User: A tryptophan sits on a strand beside a loop rich in arginine and lysine, at a site on the eIF2 gamma C-terminal domain-containing protein, a eukaryotic initiation factor. How does this 71-residue minibinder meet it?

Target: MLDLFPEVFGELEVNFFLLRRLIGVRTKGSEKQGKVSKLTKGEILMLNIGSMSSGARVIAVKNDLAKLQLTSPVCTSKGEKIALSRRVEKHWRLIGWGMIQAGTTIEVPPCPL

Starting binder: GSESSEFAFIYRPFAQMFENEEFADLDSEELSDLLEDMQDMLDFMESINDSEYYEIFLKFFEKFVEYIRSQ

Structure prediction before any mutation:
């Protein structure tokens, strides 16, 4: 149970929402702000979770739920907010946000490397 | 701190857009999409009872609506 002991997750299930368009600087040569495409299996995102951040590989996407394998295990809990960013033109750009619904815990604190 | 949280990564792009007056370059479709995105974010923050971020983002939303009406 999340509220009894701190838990460290290596994989998260998140309920997510994507922006319709990127915010800020337009893509070079574009007439409009670039649209945010759907999450693609295998792509790498940056997640911000509380005060922590981690890379994440998209394992599966089903409707508004995504399974994400973290590159660095994160100490967090169900119900926490997250920010999702995608690398666009060498910069991490906000593409969406969401909330942690579940995760796969690691029983022993892992070495992040 | 806004710099070490997921809100900083959400908040900063919107703050920069207002500070740089980037709305002036958007057409009606882009403005509509932005309005819907901001409304979706407010709805999310309300659904999770995050009043601190809700109030901050509400200020951006109100400025955006005022800009739209001034067109």

Advisor: The binder's second helix lays Met41 and Phe44 against that tryptophan, target Trp97, and pairs acidic side chains with target Arg20, Arg21, Arg26 and Lys32. Its first helix covers target Ile23, Asn48, Lys81 and Leu94. All structures here are generated by a model, and all outcomes are predicted from them rather than measured.

User: What does a round with Ile10Val and Met17Val do?

Advisor: The pair is predicted to be advantageous and gives us the working design. Binder Ile10 lies against target Ala83 and Leu94, whereas Val10 meets Trp97. Val17 keeps the methionine's contact with target Ile23. Smaller side chains may let the helix settle differently, but neither change can be credited alone.

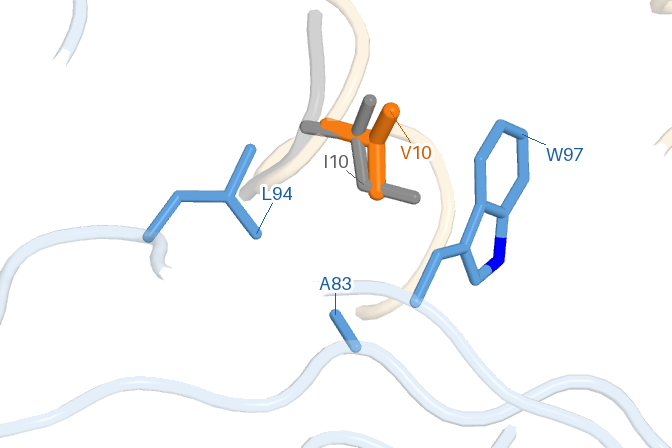
Ile10Val, with the old side chain gray, the new one orange, and target Ala83, Leu94 and Trp97 blue. Here and below, any dashes link polar atoms that lie close in one sampled model; only those that persist from model to model count as bonds in the text.

User: What about Ser4Ala with Glu30Lys?

Advisor: This variant is far less likely to bind, by the model, and cannot be placed reliably. Binder Ser4 has no lasting contact to lose, but Glu30 sits against target Arg21 and Lys32. A lysine among those positive charges is the likelier cause.

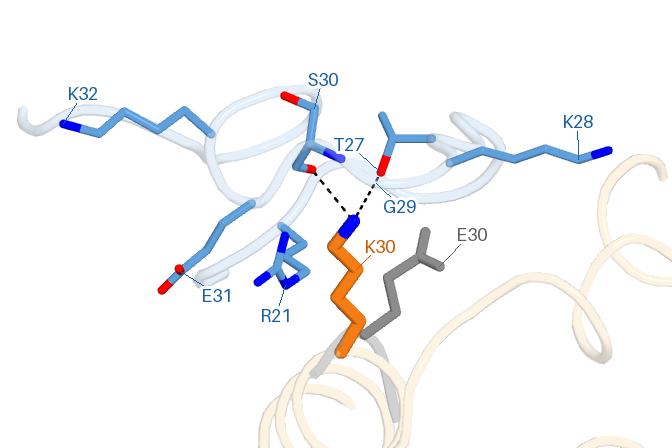
Glu30Lys with target Arg21 and the stretch from Thr27 to Lys32.

User: And Met41Phe alone?

Advisor: It is predicted to be advantageous and joins the working design. The methionine touches target Phe17, Leu19 and Trp97, while the phenylalanine concentrates on Trp97. A rigid aromatic ring may suit the tryptophan better than a flexible chain does. Elsewhere, binder Phe7 gains contact with target Lys81, and binder Glu6 comes close to target Glu80, a like charge.

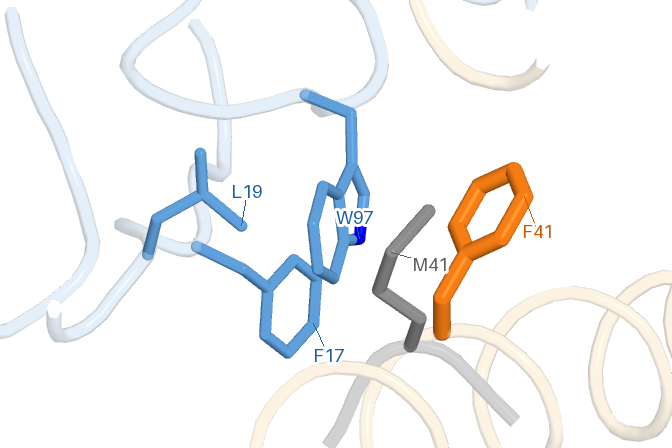
Met41Phe with target Phe17, Leu19 and Trp97.

User: How do Glu6Asp, Phe9Tyr and Glu36Ile fare?

Advisor: Together they are predicted to be severely damaging. Binder Asp6 loses the glutamate's hydrogen bond to the target Gly50 backbone and its packing against Lys81 and Ile82, while binder Tyr9 only grazes target Asn48 and Ala83. Ile36 still touches target Arg20, but that arginine's salt bridges to binder positions 36, 37 and 40 disappear. Both helices lose contacts, so the blame cannot be assigned.

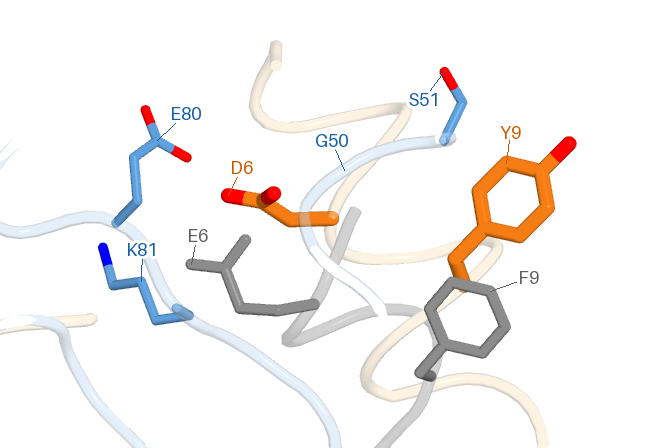
Glu6Asp and Phe9Tyr near target Gly50, Ser51, Glu80 and Lys81, with the old binder overlaid on the new pose.

User: What happens with Asp33Lys?

Advisor: Binding becomes far less likely, by the model. Binder Asp33 rests against target Arg20 and forms a salt bridge with Arg21, and with lysine there, no dependable complex emerges. Repulsion from the arginines is the natural inference.

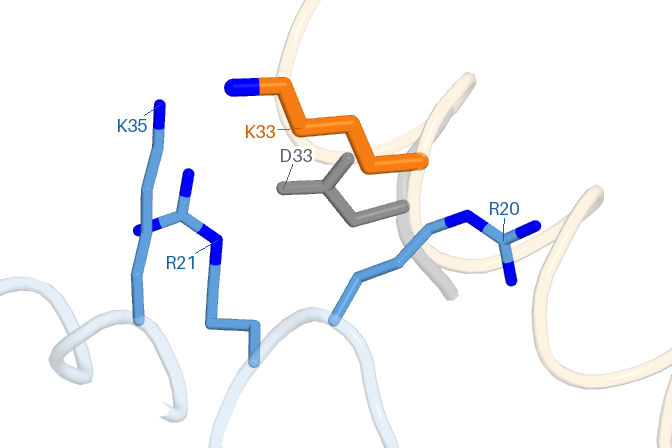
Asp33Lys overlaid on the earlier pose, with target Arg20, Arg21 and Lys35.

User: And a round with Ser5Pro and Ser32Arg?

Advisor: That pair is predicted to be damaging. Binder Pro5 nestles against target Gly50 and Ser51, which the serine only brushes, and position 32 has no stable target contact either way. The contacts don't explain the result, though extra positive charge may be unwelcome near this basic site.

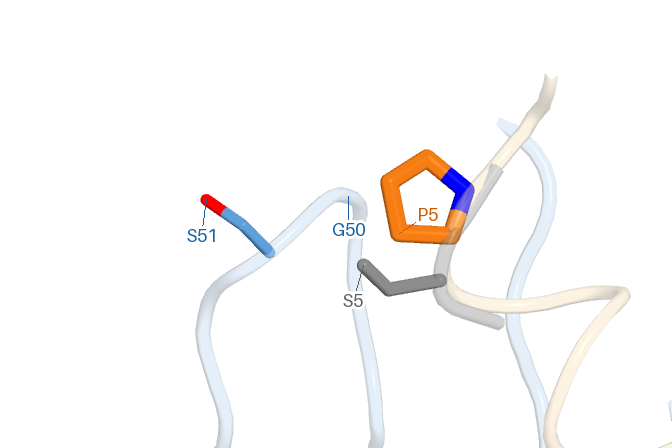
Ser5Pro with target Gly50 and Ser51.

User: What do Glu22Lys and Phe44Ile do?

Advisor: They leave the design much less likely to bind, by the model. Binder Phe44 spans target Phe17, Trp97, Gly98 and Met99, but isoleucine reaches only Phe17 and Trp97. Lys22 gives up the glutamate's faint contact with target Gly24 and Arg26. Lost ring coverage and the charge reversal could both contribute.

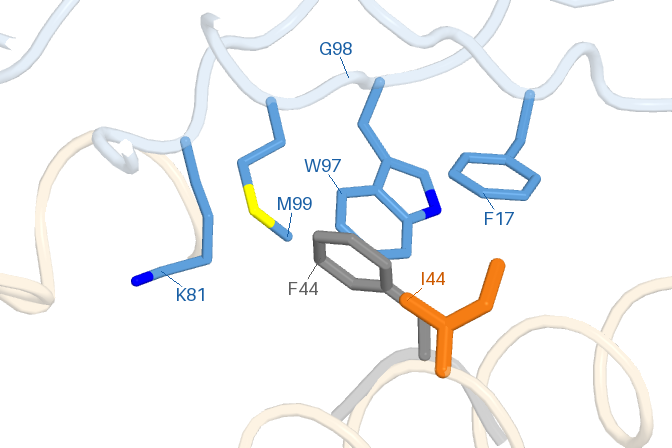
Phe44Ile with target Phe17, Lys81, Trp97, Gly98 and Met99.

User: How about Asp40Glu, Phe44Tyr and Ile48Asp?

Advisor: The combination is predicted to be highly damaging. Binder Glu40 trades a salt bridge with target Arg20 and contact with Trp97 for contact with Phe17. Tyr44 hydrogen-bonds to target Lys81 and Ile82 but leaves Phe17, Gly98 and Met99, and Asp48 forms a salt bridge with target Lys81. The new polar bonds may not repay the lost packing and the cost of shedding water.

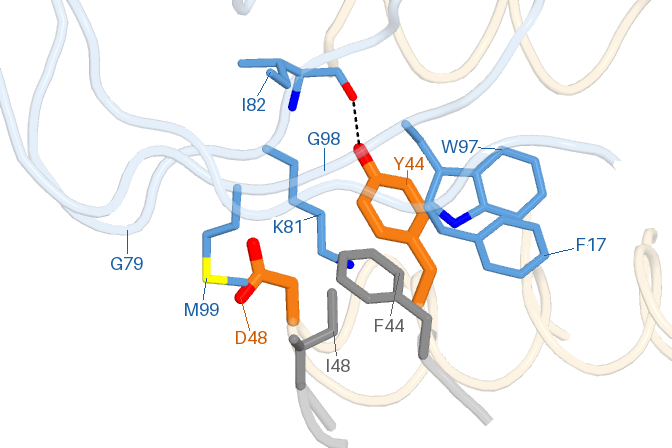
Phe44Tyr and Ile48Asp with target Phe17, Lys81, Ile82, Trp97 and Met99.

User: What about Glu22Ala with Glu30Ala?

Advisor: By the model, this design is far less likely to bind. Binder position 22 skims target Gly24 and Arg26 as before, while Ala30 keeps target Arg21 but no longer reaches Lys32. Removing acids beside the basic loop may be costly even without reversing their charge.

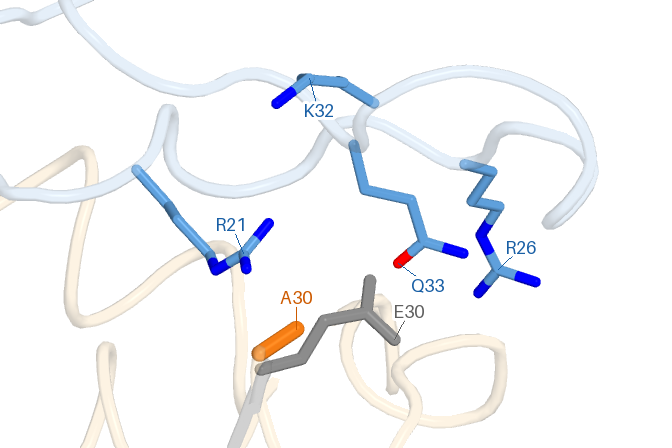
Glu30Ala with target Arg21, Arg26, Lys32 and Gln33.

User: And Phe7Pro with Leu26Met?

Advisor: These changes are predicted to be very damaging, and the binder's placement becomes uncertain. In the working design, Phe7 leans on target Lys81, while Leu26 hardly meets target Arg26. Proline removes the aromatic ring and may distort the first helix, though it is not tested alone.

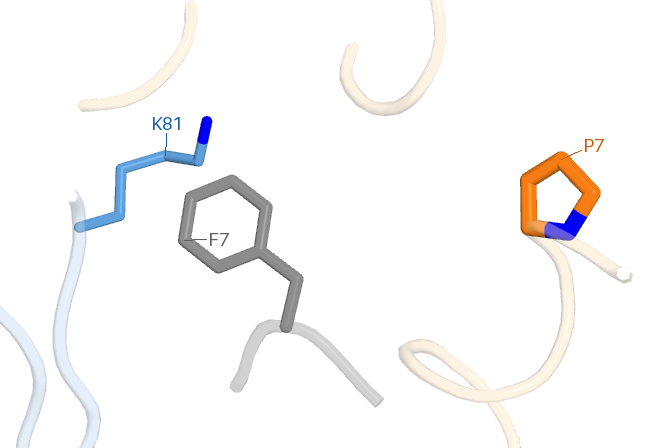
Phe7Pro overlaid on the earlier pose, with target Lys81.

User: What comes of Glu22Pro, Asp27Ser and Asp37Asn?

Advisor: The model makes binding much less likely and finds no trustworthy arrangement. Binder Asp27 ordinarily pairs with target Lys32, and binder Asp37 holds both the side chain and backbone of target Arg20. Neutralizing them plausibly weakens both attachments, and the proline may also reshape the binder's loop.

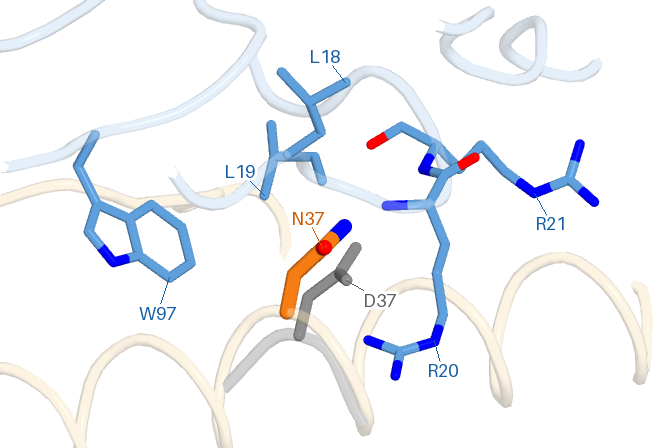
Asp37Asn overlaid on the earlier pose, with target Leu19, Arg20, Arg21 and Trp97.

User: How does a round with Glu6Lys and Phe41Tyr go?

Advisor: It is predicted to be damaging. Binder Lys6 forms a salt bridge with target Glu80 but loses the Gly50 hydrogen bond and the Ile82 contact. Tyr41 stays against target Trp97. Either those losses or the added hydroxyl could outweigh the new charge pair.

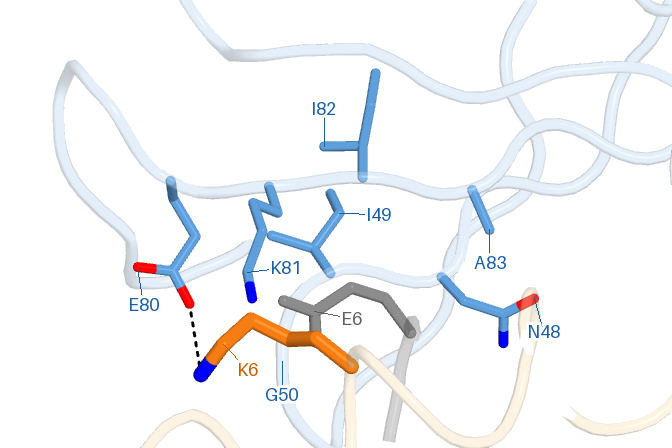
Glu6Lys with target Asn48, Gly50, Glu80, Lys81 and Ile82.

User: And Asp37Glu by itself?

Advisor: This change is predicted to be severely damaging, leaving no reliable complex. Binder Asp37 fits against target Leu19 while making a backbone hydrogen bond and a salt bridge with Arg20. Glutamate keeps the charge but is a carbon longer, which suggests that exact reach matters here.

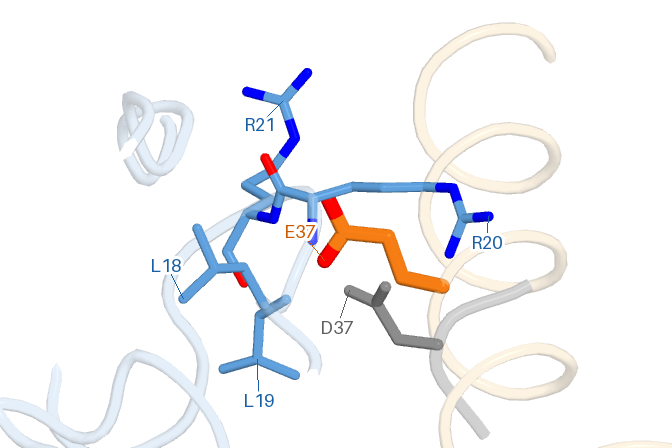
Asp37Glu overlaid on the earlier pose, with target Leu18, Leu19, Arg20 and Arg21.

User: What about Ser5Pro with Glu6Ala?

Advisor: The design is more likely to bind, by the model, and both changes enter the working design. Binder Pro5 again lies against target Gly50 and Ser51. Ala6 removes the negative charge beside target Glu80, keeps the Ile82 contact and bonds backbone to backbone with Gly50. Aspartate and lysine at position 6 both appear in losing rounds, so a small neutral residue may fit best, although no round isolates it.

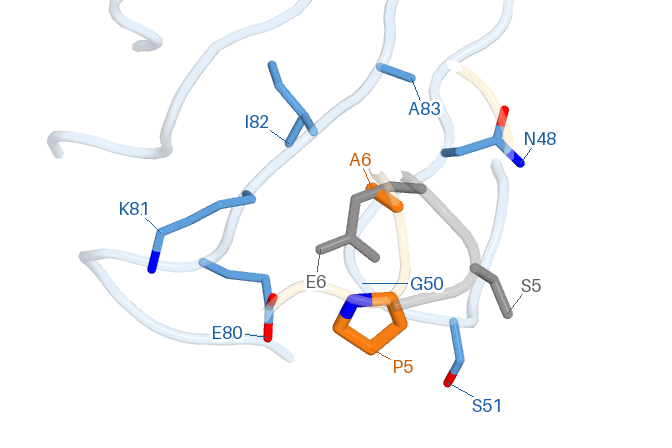
Glu6Ala and Ser5Pro with target Asn48, Gly50, Ser51, Glu80 and Ile82.

User: What do Glu22Phe and Asp40Leu do?

Advisor: They are predicted to be strongly damaging. Binder Phe22 gains packing against target Gly24, Arg26 and Gln33, and Leu40 touches target Phe17 and Trp97. However, target Arg20 loses its salt bridges to binder positions 40 and 37. The added nonpolar contact apparently cannot replace them.

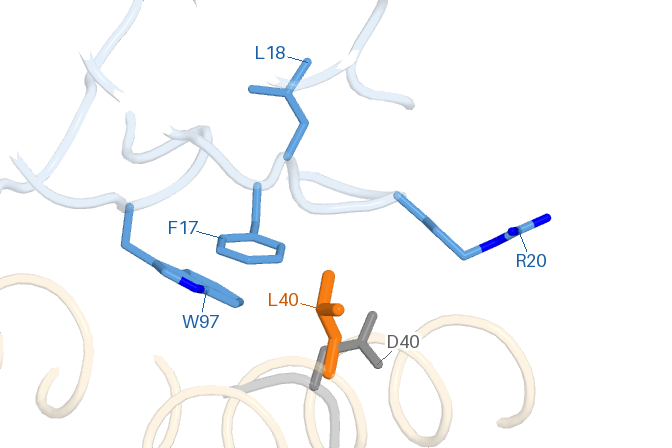
Asp40Leu with target Phe17, Leu18, Arg20 and Trp97.

User: And Gln16Lys, Glu36Leu and Ile48Val?

Advisor: This set is predicted to be advantageous and is carried into the working design. Binder Leu36 gives up a salt bridge but still lies along target Arg20, which keeps binder Asp37 and Asp40 as partners, unlike in the Glu36Ile round. Val48 retains target Lys81, and Lys16 loses the glutamine's slight touch on target Val25. Binder Val17 and Leu26 gain contact with target Ile23 and Gln33, respectively. The contacts don't single out a cause.

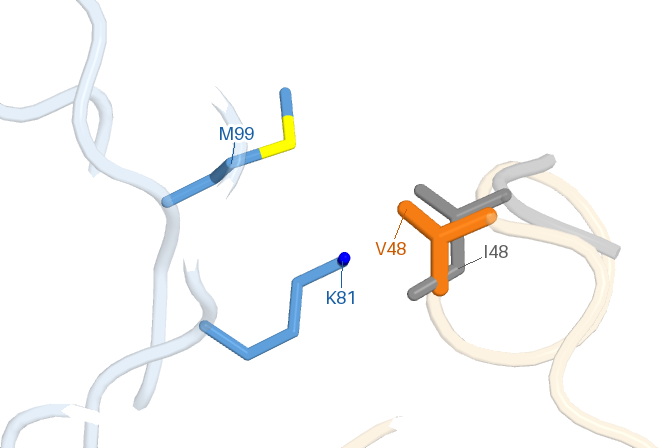
Ile48Val with target Lys81 and Met99.

User: How about Phe9Tyr, Asp33Ser and Phe41Leu?

Advisor: They are predicted to be tolerated, with about the same outcome, so the working design stays as it is. Binder Tyr9 keeps target Asn48, and Leu41 keeps target Trp97. Ser33 loses its salt bridge but remains against target Arg20 and Arg21. In this company, a neutral residue at position 33 seems acceptable, and position 41 need not be aromatic.

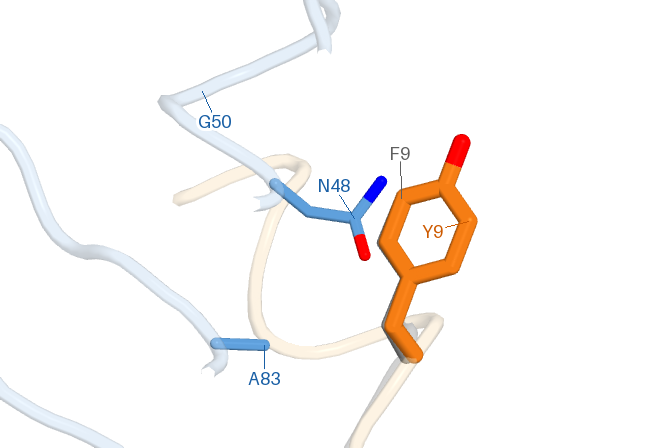
Phe9Tyr with target Asn48, Gly50 and Ala83.

User: Which design comes out best overall?

Advisor: It is the one carrying Ser5Pro, Glu6Ala, Ile10Val, Gln16Lys, Met17Val, Glu36Leu, Met41Phe and Ile48Val. By the model, it is far more likely to bind than the starting design, and its interface is confidently predicted.

Final binder: GSESPAFAFVYRPFAKVFENEEFADLDSEELSDLLLDMQDFLDFMESVNDSEYYEIFLKFFEKFVEYIRSQ

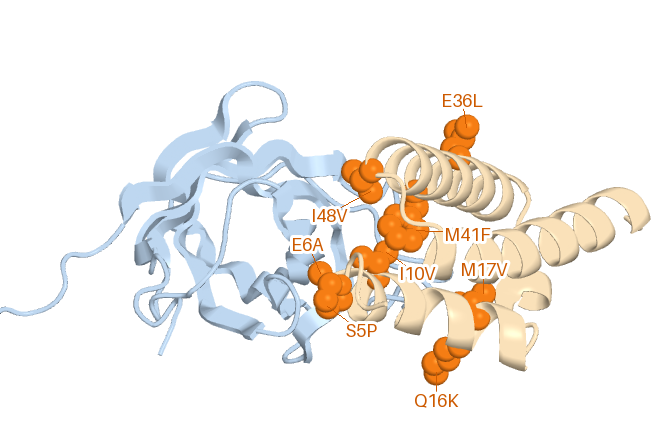
The final complex, with the target pale blue, the binder pale orange and side chains that differ from the start as orange spheres.

User: So what does this target want from a binder?

Advisor: The predictions favor an acidic face toward target Arg20, Arg21 and Lys32, supplied by binder Asp27, Glu29, Glu30, Asp33, Asp37 and Asp40. Position 37 appears to need aspartate's length as well as its charge, whereas positions 33 and 36 can do without their salt bridges in the combinations tried.

Around target Trp97, they favor nonpolar packing from binder Val10, Phe41 and Phe44, with Phe41 the only gain shown in isolation. Near target Gly50, they favor the compact binder pair Pro5 and Ala6, with binder Phe7 and Val48 against target Lys81.

They most clearly disfavor lysine at binder position 33 and glutamate at 37. Rounds with several changes also caution against removing the acids at 30 and 40, replacing Phe44, or putting proline at 7. A new salt bridge or hydrogen bond is no assurance of better predicted binding when existing contacts are lost along the way.